Side-chain edits to a minibinder against the DNA-invertase Hin

The target was Hin, a bacterial recombinase that inverts a segment of DNA, and the starting design was a helical minibinder of 67 residues.

Target sequence: MATTWGYARTSTSDQLAGLADQIAKLKAAGCDDQSIYQEQVSSMKMEERVQFSKVLAKLTKGDVLVFTSLSRAARSMIHMMEIEAQVSKAGATIRILDLNCDTATPNGRLTFNLFASVATFEREQMLERQAIGIAAAKAEGKYKGRAPTAQAKSAKVLELAAKNLTKQEIADATGMGIASVYRILKAA

Starting design: MTELQQEALEIRREVFRRIEAKGLALTPEDLAREMKNSSEDLGLTGPSGFDLAFGLVAYMAEMAAAQ

Predicted starting complex, target first:
């Protein structure tokens, strides 16, 4: 017999009303009280989700795991794709209620395959930010008393652009000429 | 719909316009590259991965309705 499992999560802040709302939506989607797992855990500590681990361990072929939104399931699209792989390996499918997305359907499966592109984009952005952070740490730790390198200035420009500052705002914040900011952003 | 979701829809429209114009397959790598380039070219770098996923779901719904 296939089971429709539900998972609800709120942060460790005072958001218990949000948890009750998730549970109500999961019940309306077909989850029995005994098939809903819930916990209070921050998105930064998702690996410590005891109740989520329990529901994953119960999944068998034909089961469905239901979330109210992507942010309740995962901290990022990279993480969401990891969860989907685990659920799929158990022979189960995923429903995301606020997106009306169900991997048991051909359209939902295609949509989730396209989510891999978002996860790839996130990974590339994260790698760029890591490279900037490594360069800045090396400048601080290994070159004390030296002027920042061109790479350190380029890293700061890229960091500020990722935060949606305009080219003029970046120039003002870094003390660089706007042409130099433009050249750095064009080369990226 | 949030402002970031609206920006994600704009990015998505440009991505699929570029994919069609270039005759690219819908591979994760091609989509990710065009998504990055479109976001940067449009100056819309605020949307999260979840906002972009919303845009993809909206696109698929529009294409299904048009067929």
């Amino acid at each position: 017999m296939a089971t429709t499992w539900g998972y609800a999560r709120t942060s460790t802040s005072d958001q218990l009303a949000g948890l009750a709302d998730q549970i109500a939506k999961l019940k309306a989607a077909g989850c029995d009280d005994q098939s809903i797992y819930q916990e209070q855990v921050s998105s930064m500590k998702m690996e410590e989700r005891v109740q989520f681990s329990k529901v994953l361990a119960k999944l068998t072929k034909g089961d469905v795991l239901v979330f109210t939104s992507l942010s309740r399931a995962a901290r990022s699209m990279i993480h969401m794709m990891e969860i989907e792989a685990q659920v799929s390996k158990a022979g189960a499918t995923i429903r995301i209620l606020d997106l009306n997305c169900d991997t048991a359907t051909p359209n939902g499966r295609l949509t989730f395959n396209l989510f891999a592109s978002v996860a790839t984009f996130e990974r590339e952005q994260m790698l760029e930010r890591q490279a900037i952070g490594i360069a800045a740490a090396k400048a601080e730790g290994k070159y004390k008393g030296r002027a920042p390198t061109a790479q350190a200035k380029s890293a700061k420009v890229l960091e500020l652009a990722a935060k949606n500052l305009t080219k003029q705002e970046i120039a003002d914040a870094t003390g660089m000429g706007i042409a130099s900011v433009y050249r750095i952003l064009k080369a990226a | 719909m949030t402002e970031l979701q609206q920006e994600a829809l704009e990015i998505r429209r440009e991505v699929f316009r570029r994919i069609e114009a270039k005759g690219l397959a819908l591979t994760p790598e091609d989509l990710a590259r065009e998504m990055k380039n479109s976001s940067e070219d449009l100056g819309l770098t605020g949307p999260s991965g979840f906002d972009l996923a919303f845009g993809l779901v909206a696109y698929m719904a529009e294409m299904a309705a048009a067929q």

The binder sat on a largely hydrophobic surface. Its second helix laid P28, L31, A32, M35 and K36 along the target helix carrying A116, S117, V118, T120 and F121, with K36 also forming a salt bridge to target E128. Its third helix brought F50, L52, A53, L56, V57 and M60 against a patch that included target L70, M77, L99, L110, L114 and F115.

All structures and binding changes here were computed, and none was measured. Each step edited the running best, initially the starting design, and was compared with it.

Step 1. A58→E replaced a third-helix alanine that had no steady contact with the target. The predicted affinity conferred by A58→E exceeded that of the running best. The glutamate made no steady contact either, so contacts did not explain the gain. The edit was carried forward.

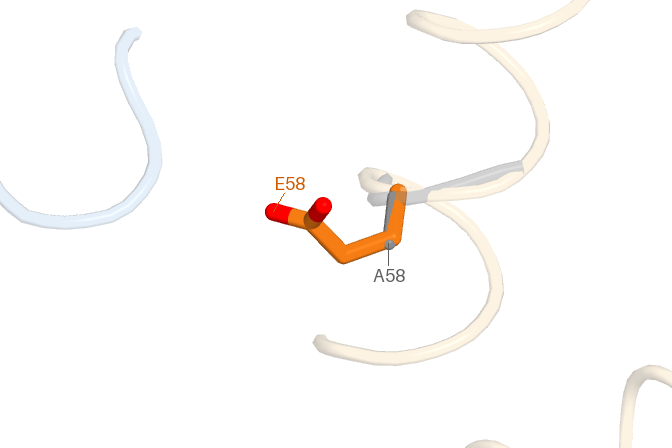
A58→E, with no target residue near enough to draw; close-ups show the old side chain in gray, the new in orange and target residues in blue. Dashes in these pictures mark polar contacts in a single prediction; the text follows the consensus of the predictions, so the two can differ.

Step 2. F54→K put a charge in place of a third-helix ring that rested against target L99. Modelled binding deteriorated sharply. The lysine still reached L99, and a backbone hydrogen bond appeared between binder T45 and target R129, but binder K36 stopped packing against target F121. A flexible, charged chain was probably a poor substitute for a ring beside leucine.

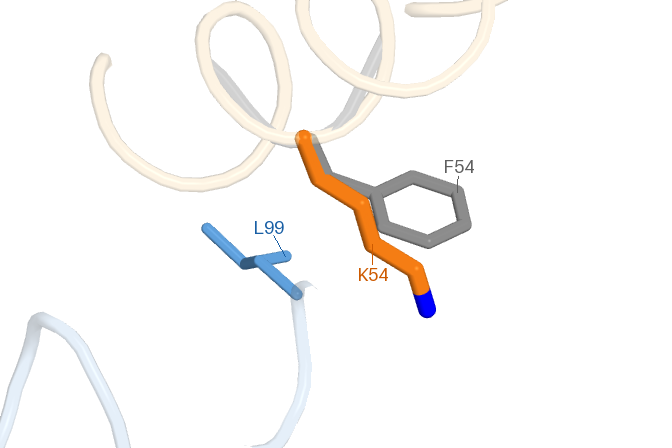
F54→K beside target L99.

Step 3. M60→R changed a third-helix methionine that touched target L110 and T111. In comparison to the running best, this binder showed a large predicted loss of affinity. The arginine kept L110 and hydrogen-bonded to target N107, but lost T111. The new bond apparently could not pay for bringing a charge onto a greasy surface.

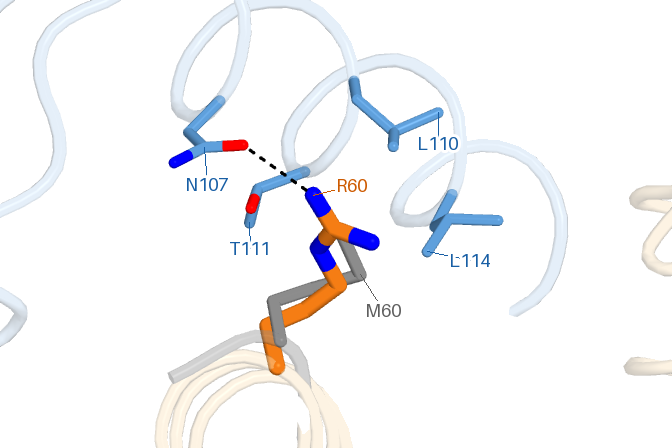
M60→R with target N107, L110, T111 and L114.

Step 4. M35→I shortened a second-helix side chain that lay against target V118 and F121. Put simply, the binder was predicted to stick about as tightly as before. The isoleucine kept F121 but gave up V118, suggesting that hydrophobic cover of the ring was enough. The edit was not adopted.

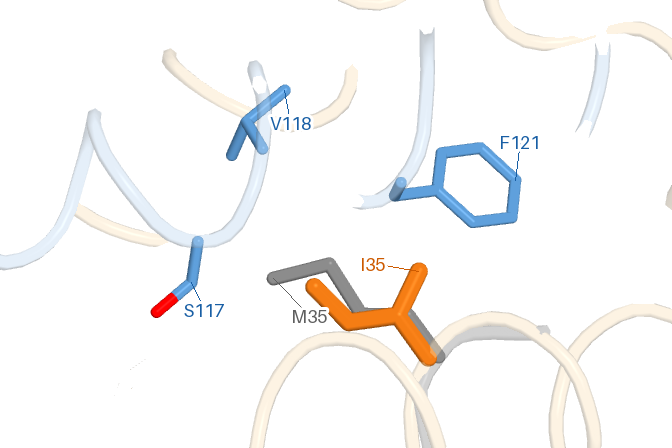
M35→I with target S117, V118 and F121.

Step 5. F50→Y added a hydroxyl to the third-helix ring nestled among target L70, S71, R75, S76 and M77. Once it was made, the computed interaction was badly undermined. The binder could no longer be placed reliably, so there were no new contacts to read. The site may have lacked room for a hydroxyl at the ring's tip.

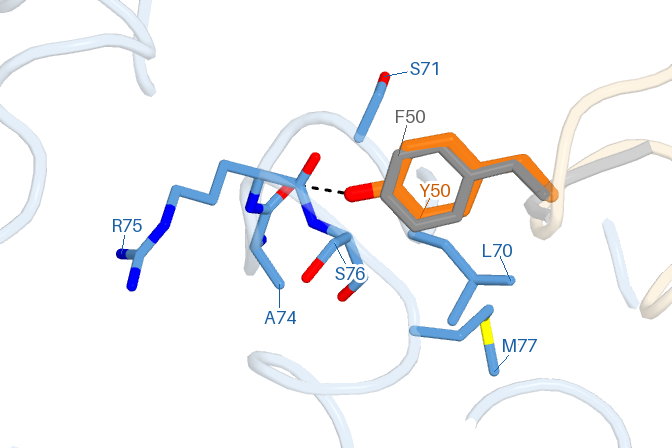
F50→Y among target L70, S71, A74, R75, S76 and M77.

Step 6. F54→Y made the same addition to the ring beside target L99. With this edit, binding was predicted to be poorer. The tyrosine kept L99, added target L70 and D98, and hydrogen-bonded to D98, while binder P28 lost target S117. Keeping the ring may explain why it cost less than lysine, but the extra contacts brought no net benefit.

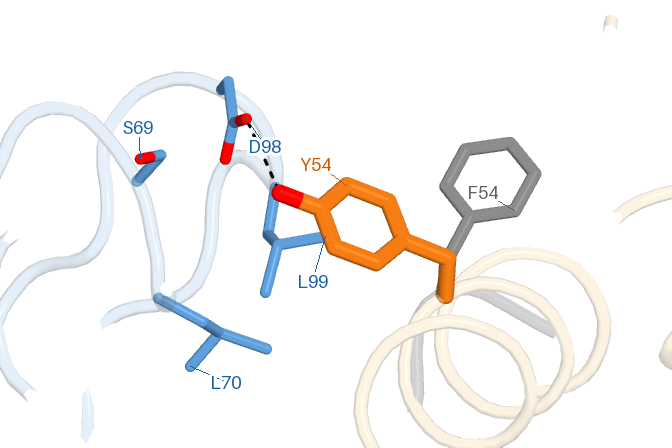
F54→Y with target S69, L70, D98 and L99.

Step 7. A53→M enlarged a small third-helix residue that sat against target M77 and F115. The predicted affinity it conferred trailed far behind that of the running best. No dependable binding arrangement emerged. Alanine probably filled the available space already, so a longer chain would have held the helices apart.

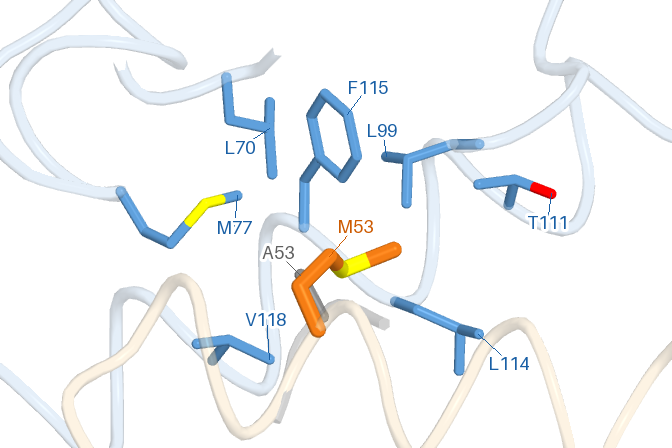
A53→M with target L70, M77, L99, T111, L114, F115 and V118.

Step 8. F50→L traded the ring lying between target L70 and the R75–M77 stretch for a smaller, branched hydrocarbon. Computed binding deteriorated steeply, and the binder's position became uncertain. Hydrophobicity alone was evidently insufficient, which pointed to the shape of phenylalanine.

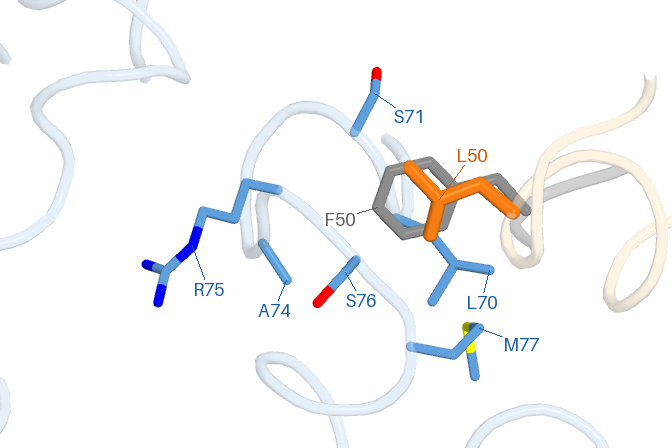
F50→L among target L70, S71, A74, R75, S76 and M77.

Step 9. G49→R gave a long, charged side chain to a third-helix glycine that only grazed target M77, V118 and E122. Compared with the running best, the variant showed a large loss of predicted affinity. It had no trustworthy placement. Although E122 offered an opposite charge, there was probably too little room for arginine where the backbones came close.

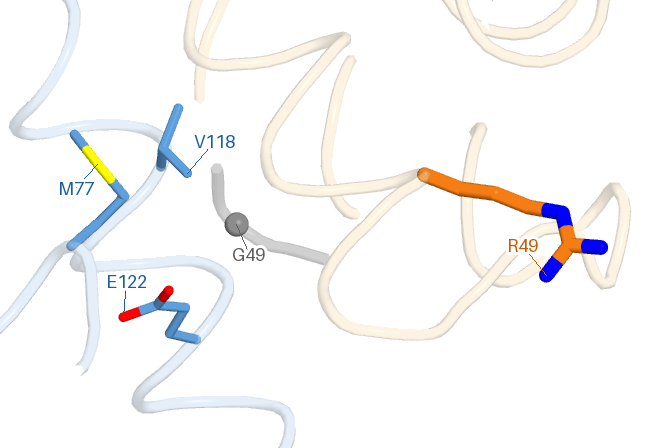
G49→R laid onto the earlier design's pose, with target M77, V118 and E122.

Step 10. L52→K replaced a third-helix leucine that pressed against target V118 and F121. Put simply, the binder was expected to stick far less tightly. The prediction did not settle on a bound position. A likely reason was the cost of stripping water from a charged amine between nonpolar side chains.

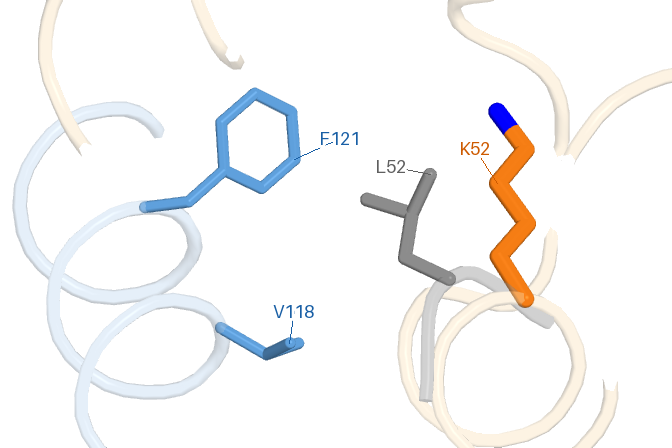
L52→K laid onto the earlier design's pose, with target V118 and F121.

Step 11. M35→Q swapped the methionine on target V118 and F121 for a polar residue of similar length. Once the swap was made, the modelled interaction was severely weakened, and the binder's placement was unreliable. Since isoleucine had been tolerated, this position seemed to need nonpolar character more than length.

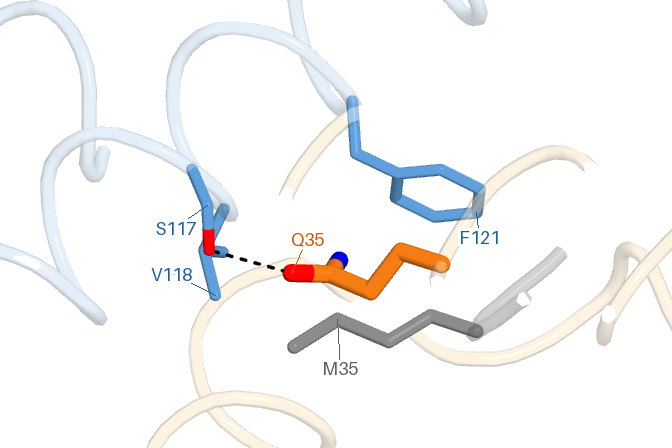
M35→Q with target S117, V118 and F121.

Step 12. F54→V put a small hydrophobic residue in place of the ring on target L99. Binding was predicted to be much poorer. Valine still touched L99, so the contacts alone did not explain the drop. Alongside lysine and tyrosine, it suggested that a broad aromatic face mattered, perhaps also for the binder's own packing.

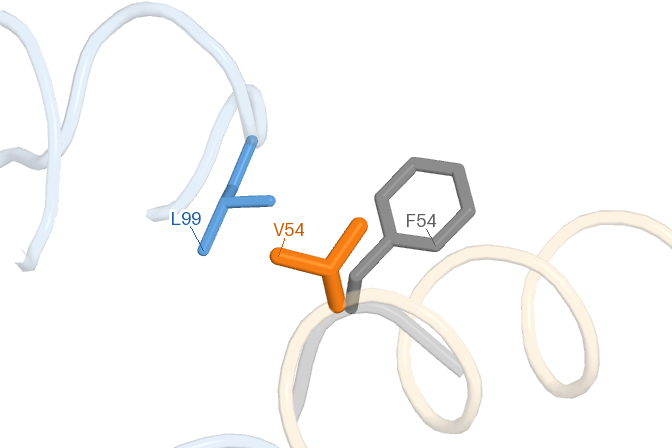
F54→V beside target L99.

Step 13. R12→W changed a first-helix arginine that had no steady target contact. The predicted affinity conferred by R12→W far exceeded that of the running best. The tryptophan reached target V118, and binder E40 no longer sat near the like-charged target E128. The large ring probably extended the hydrophobic interface, and reduced repulsion may have helped. This edit was carried forward with A58→E.

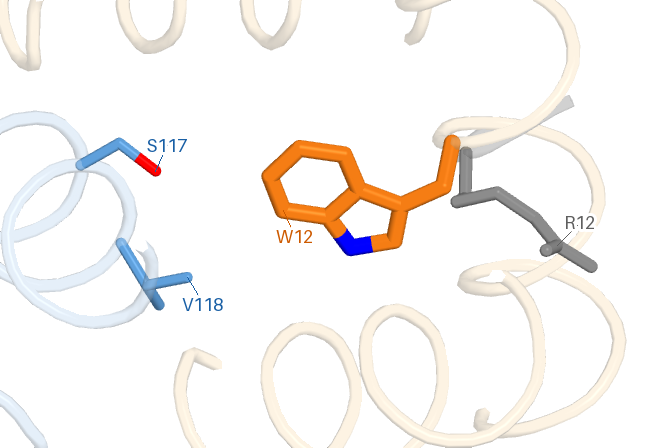
R12→W with target S117 and V118.

Step 14. L52→R placed a different positive residue at the leucine touching target V118 and F121. Modelled binding deteriorated heavily versus the new running best. The binder shifted on the target, and the arginine made no steady contact. As with lysine, the nonpolar patch appeared to reject a charge.

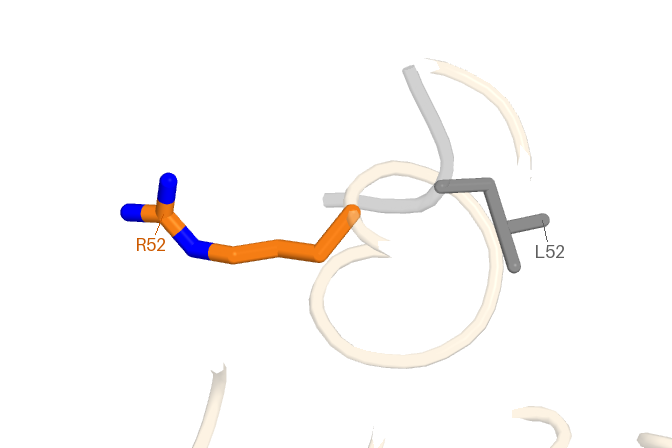
L52→R with the old binder laid onto the new pose and no target residue near enough to draw.

Step 15. K36→R altered the second-helix lysine that lay on target F121 and paired with target E128. In comparison to the running best, predicted affinity was essentially unchanged. The arginine kept F121 but lost the salt bridge, suggesting that this ion pair was dispensable. Lysine was retained.

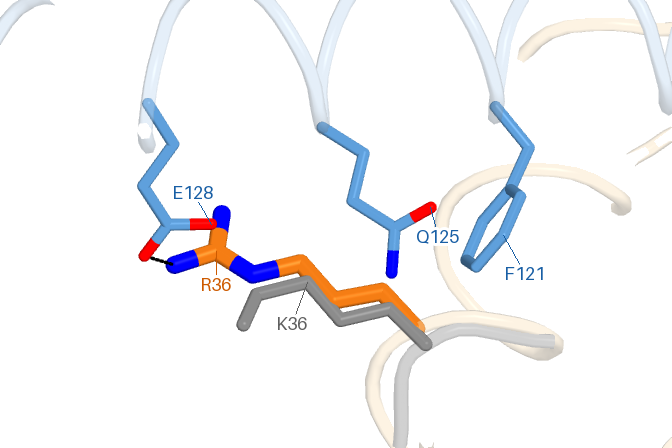
K36→R with target F121, Q125 and E128.

Step 16. P28→G removed the second-helix proline ring that touched target A116 and S117. Put simply, the binder was predicted to stick less tightly. Glycine only brushed S117, and binder M35 lost its own contact with that serine. Proline probably supplied both a small packing surface and backbone rigidity.

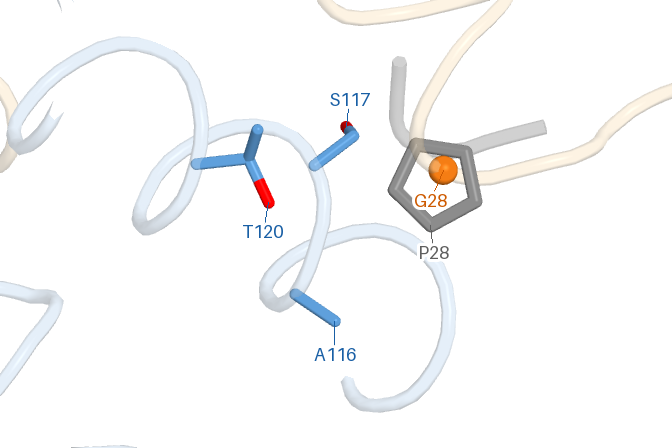
P28→G with target A116, S117 and T120.

Step 17. F50→Q put an amide in place of the ring among target L70, S71, R75, S76 and M77. Once it was made, the computed interaction was weakened. Glutamine kept L70 and M77 and hydrogen-bonded to the backbone of target A74, while binder L52 lost target V118. The bond apparently did not replace the ring's broad fit.

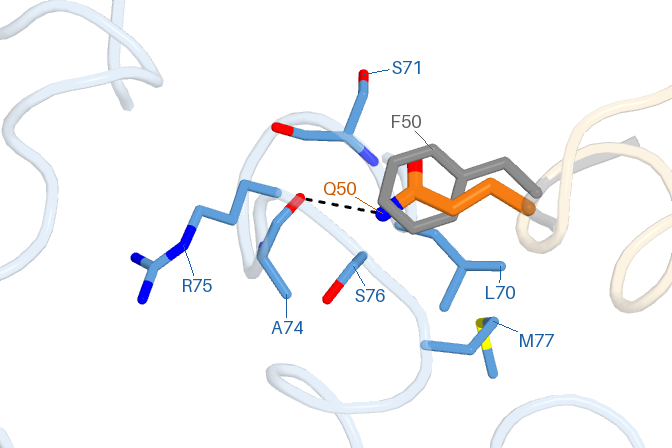
F50→Q among target L70, S71, A74, R75, S76 and M77.

Step 18. F50→E introduced a negative charge at the same ring, near target R75. Binding was again predicted to be poorer. Glutamate touched only L70, forming no salt bridge, and binder P28 lost target S117. Lost packing was the likely cause. Both polar replacements cost less than tyrosine or leucine had, but they were made with W12 present, so the comparison was not direct.

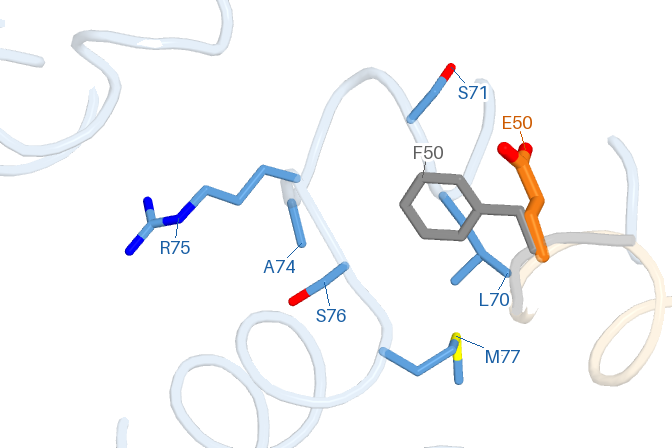
F50→E among target L70, S71, A74, R75, S76 and M77.

The best design overall carried R12→W/A58→E. It was predicted to bind far better than the start, with a confidently modelled interface.

Final design: MTELQQEALEIWREVFRRIEAKGLALTPEDLAREMKNSSEDLGLTGPSGFDLAFGLVEYMAEMAAAQ

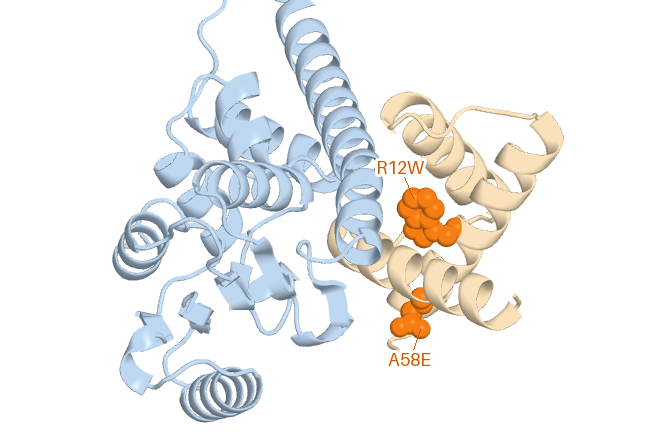
The final complex, with the target in pale blue, the binder in pale orange and the side chains that differ from the start as orange spheres.

The predictions favored a close-fitting, nonpolar face against this target. Around target V118 and F121, they favored tryptophan at binder position 12, leucine at 52, and methionine or isoleucine at 35. Phenylalanine was preferred over every alternative tried at 50, beside target L70 and M77, and at 54, beside target L99. Binder G49 and A53 appeared to need to stay small, while proline suited 28 and methionine suited 60. Binder L31, A32, L56 and V57 also lined the interface but were not tested. Lysine and arginine served equally at 36, and glutamate at 58 helped without a steady target contact.

The changes to avoid, by these predictions, were charged or polar groups on the hydrophobic face, extra bulk at 49 or 53, and giving up snug packing for a hydrogen bond, since no variant that gained such a bond came out ahead.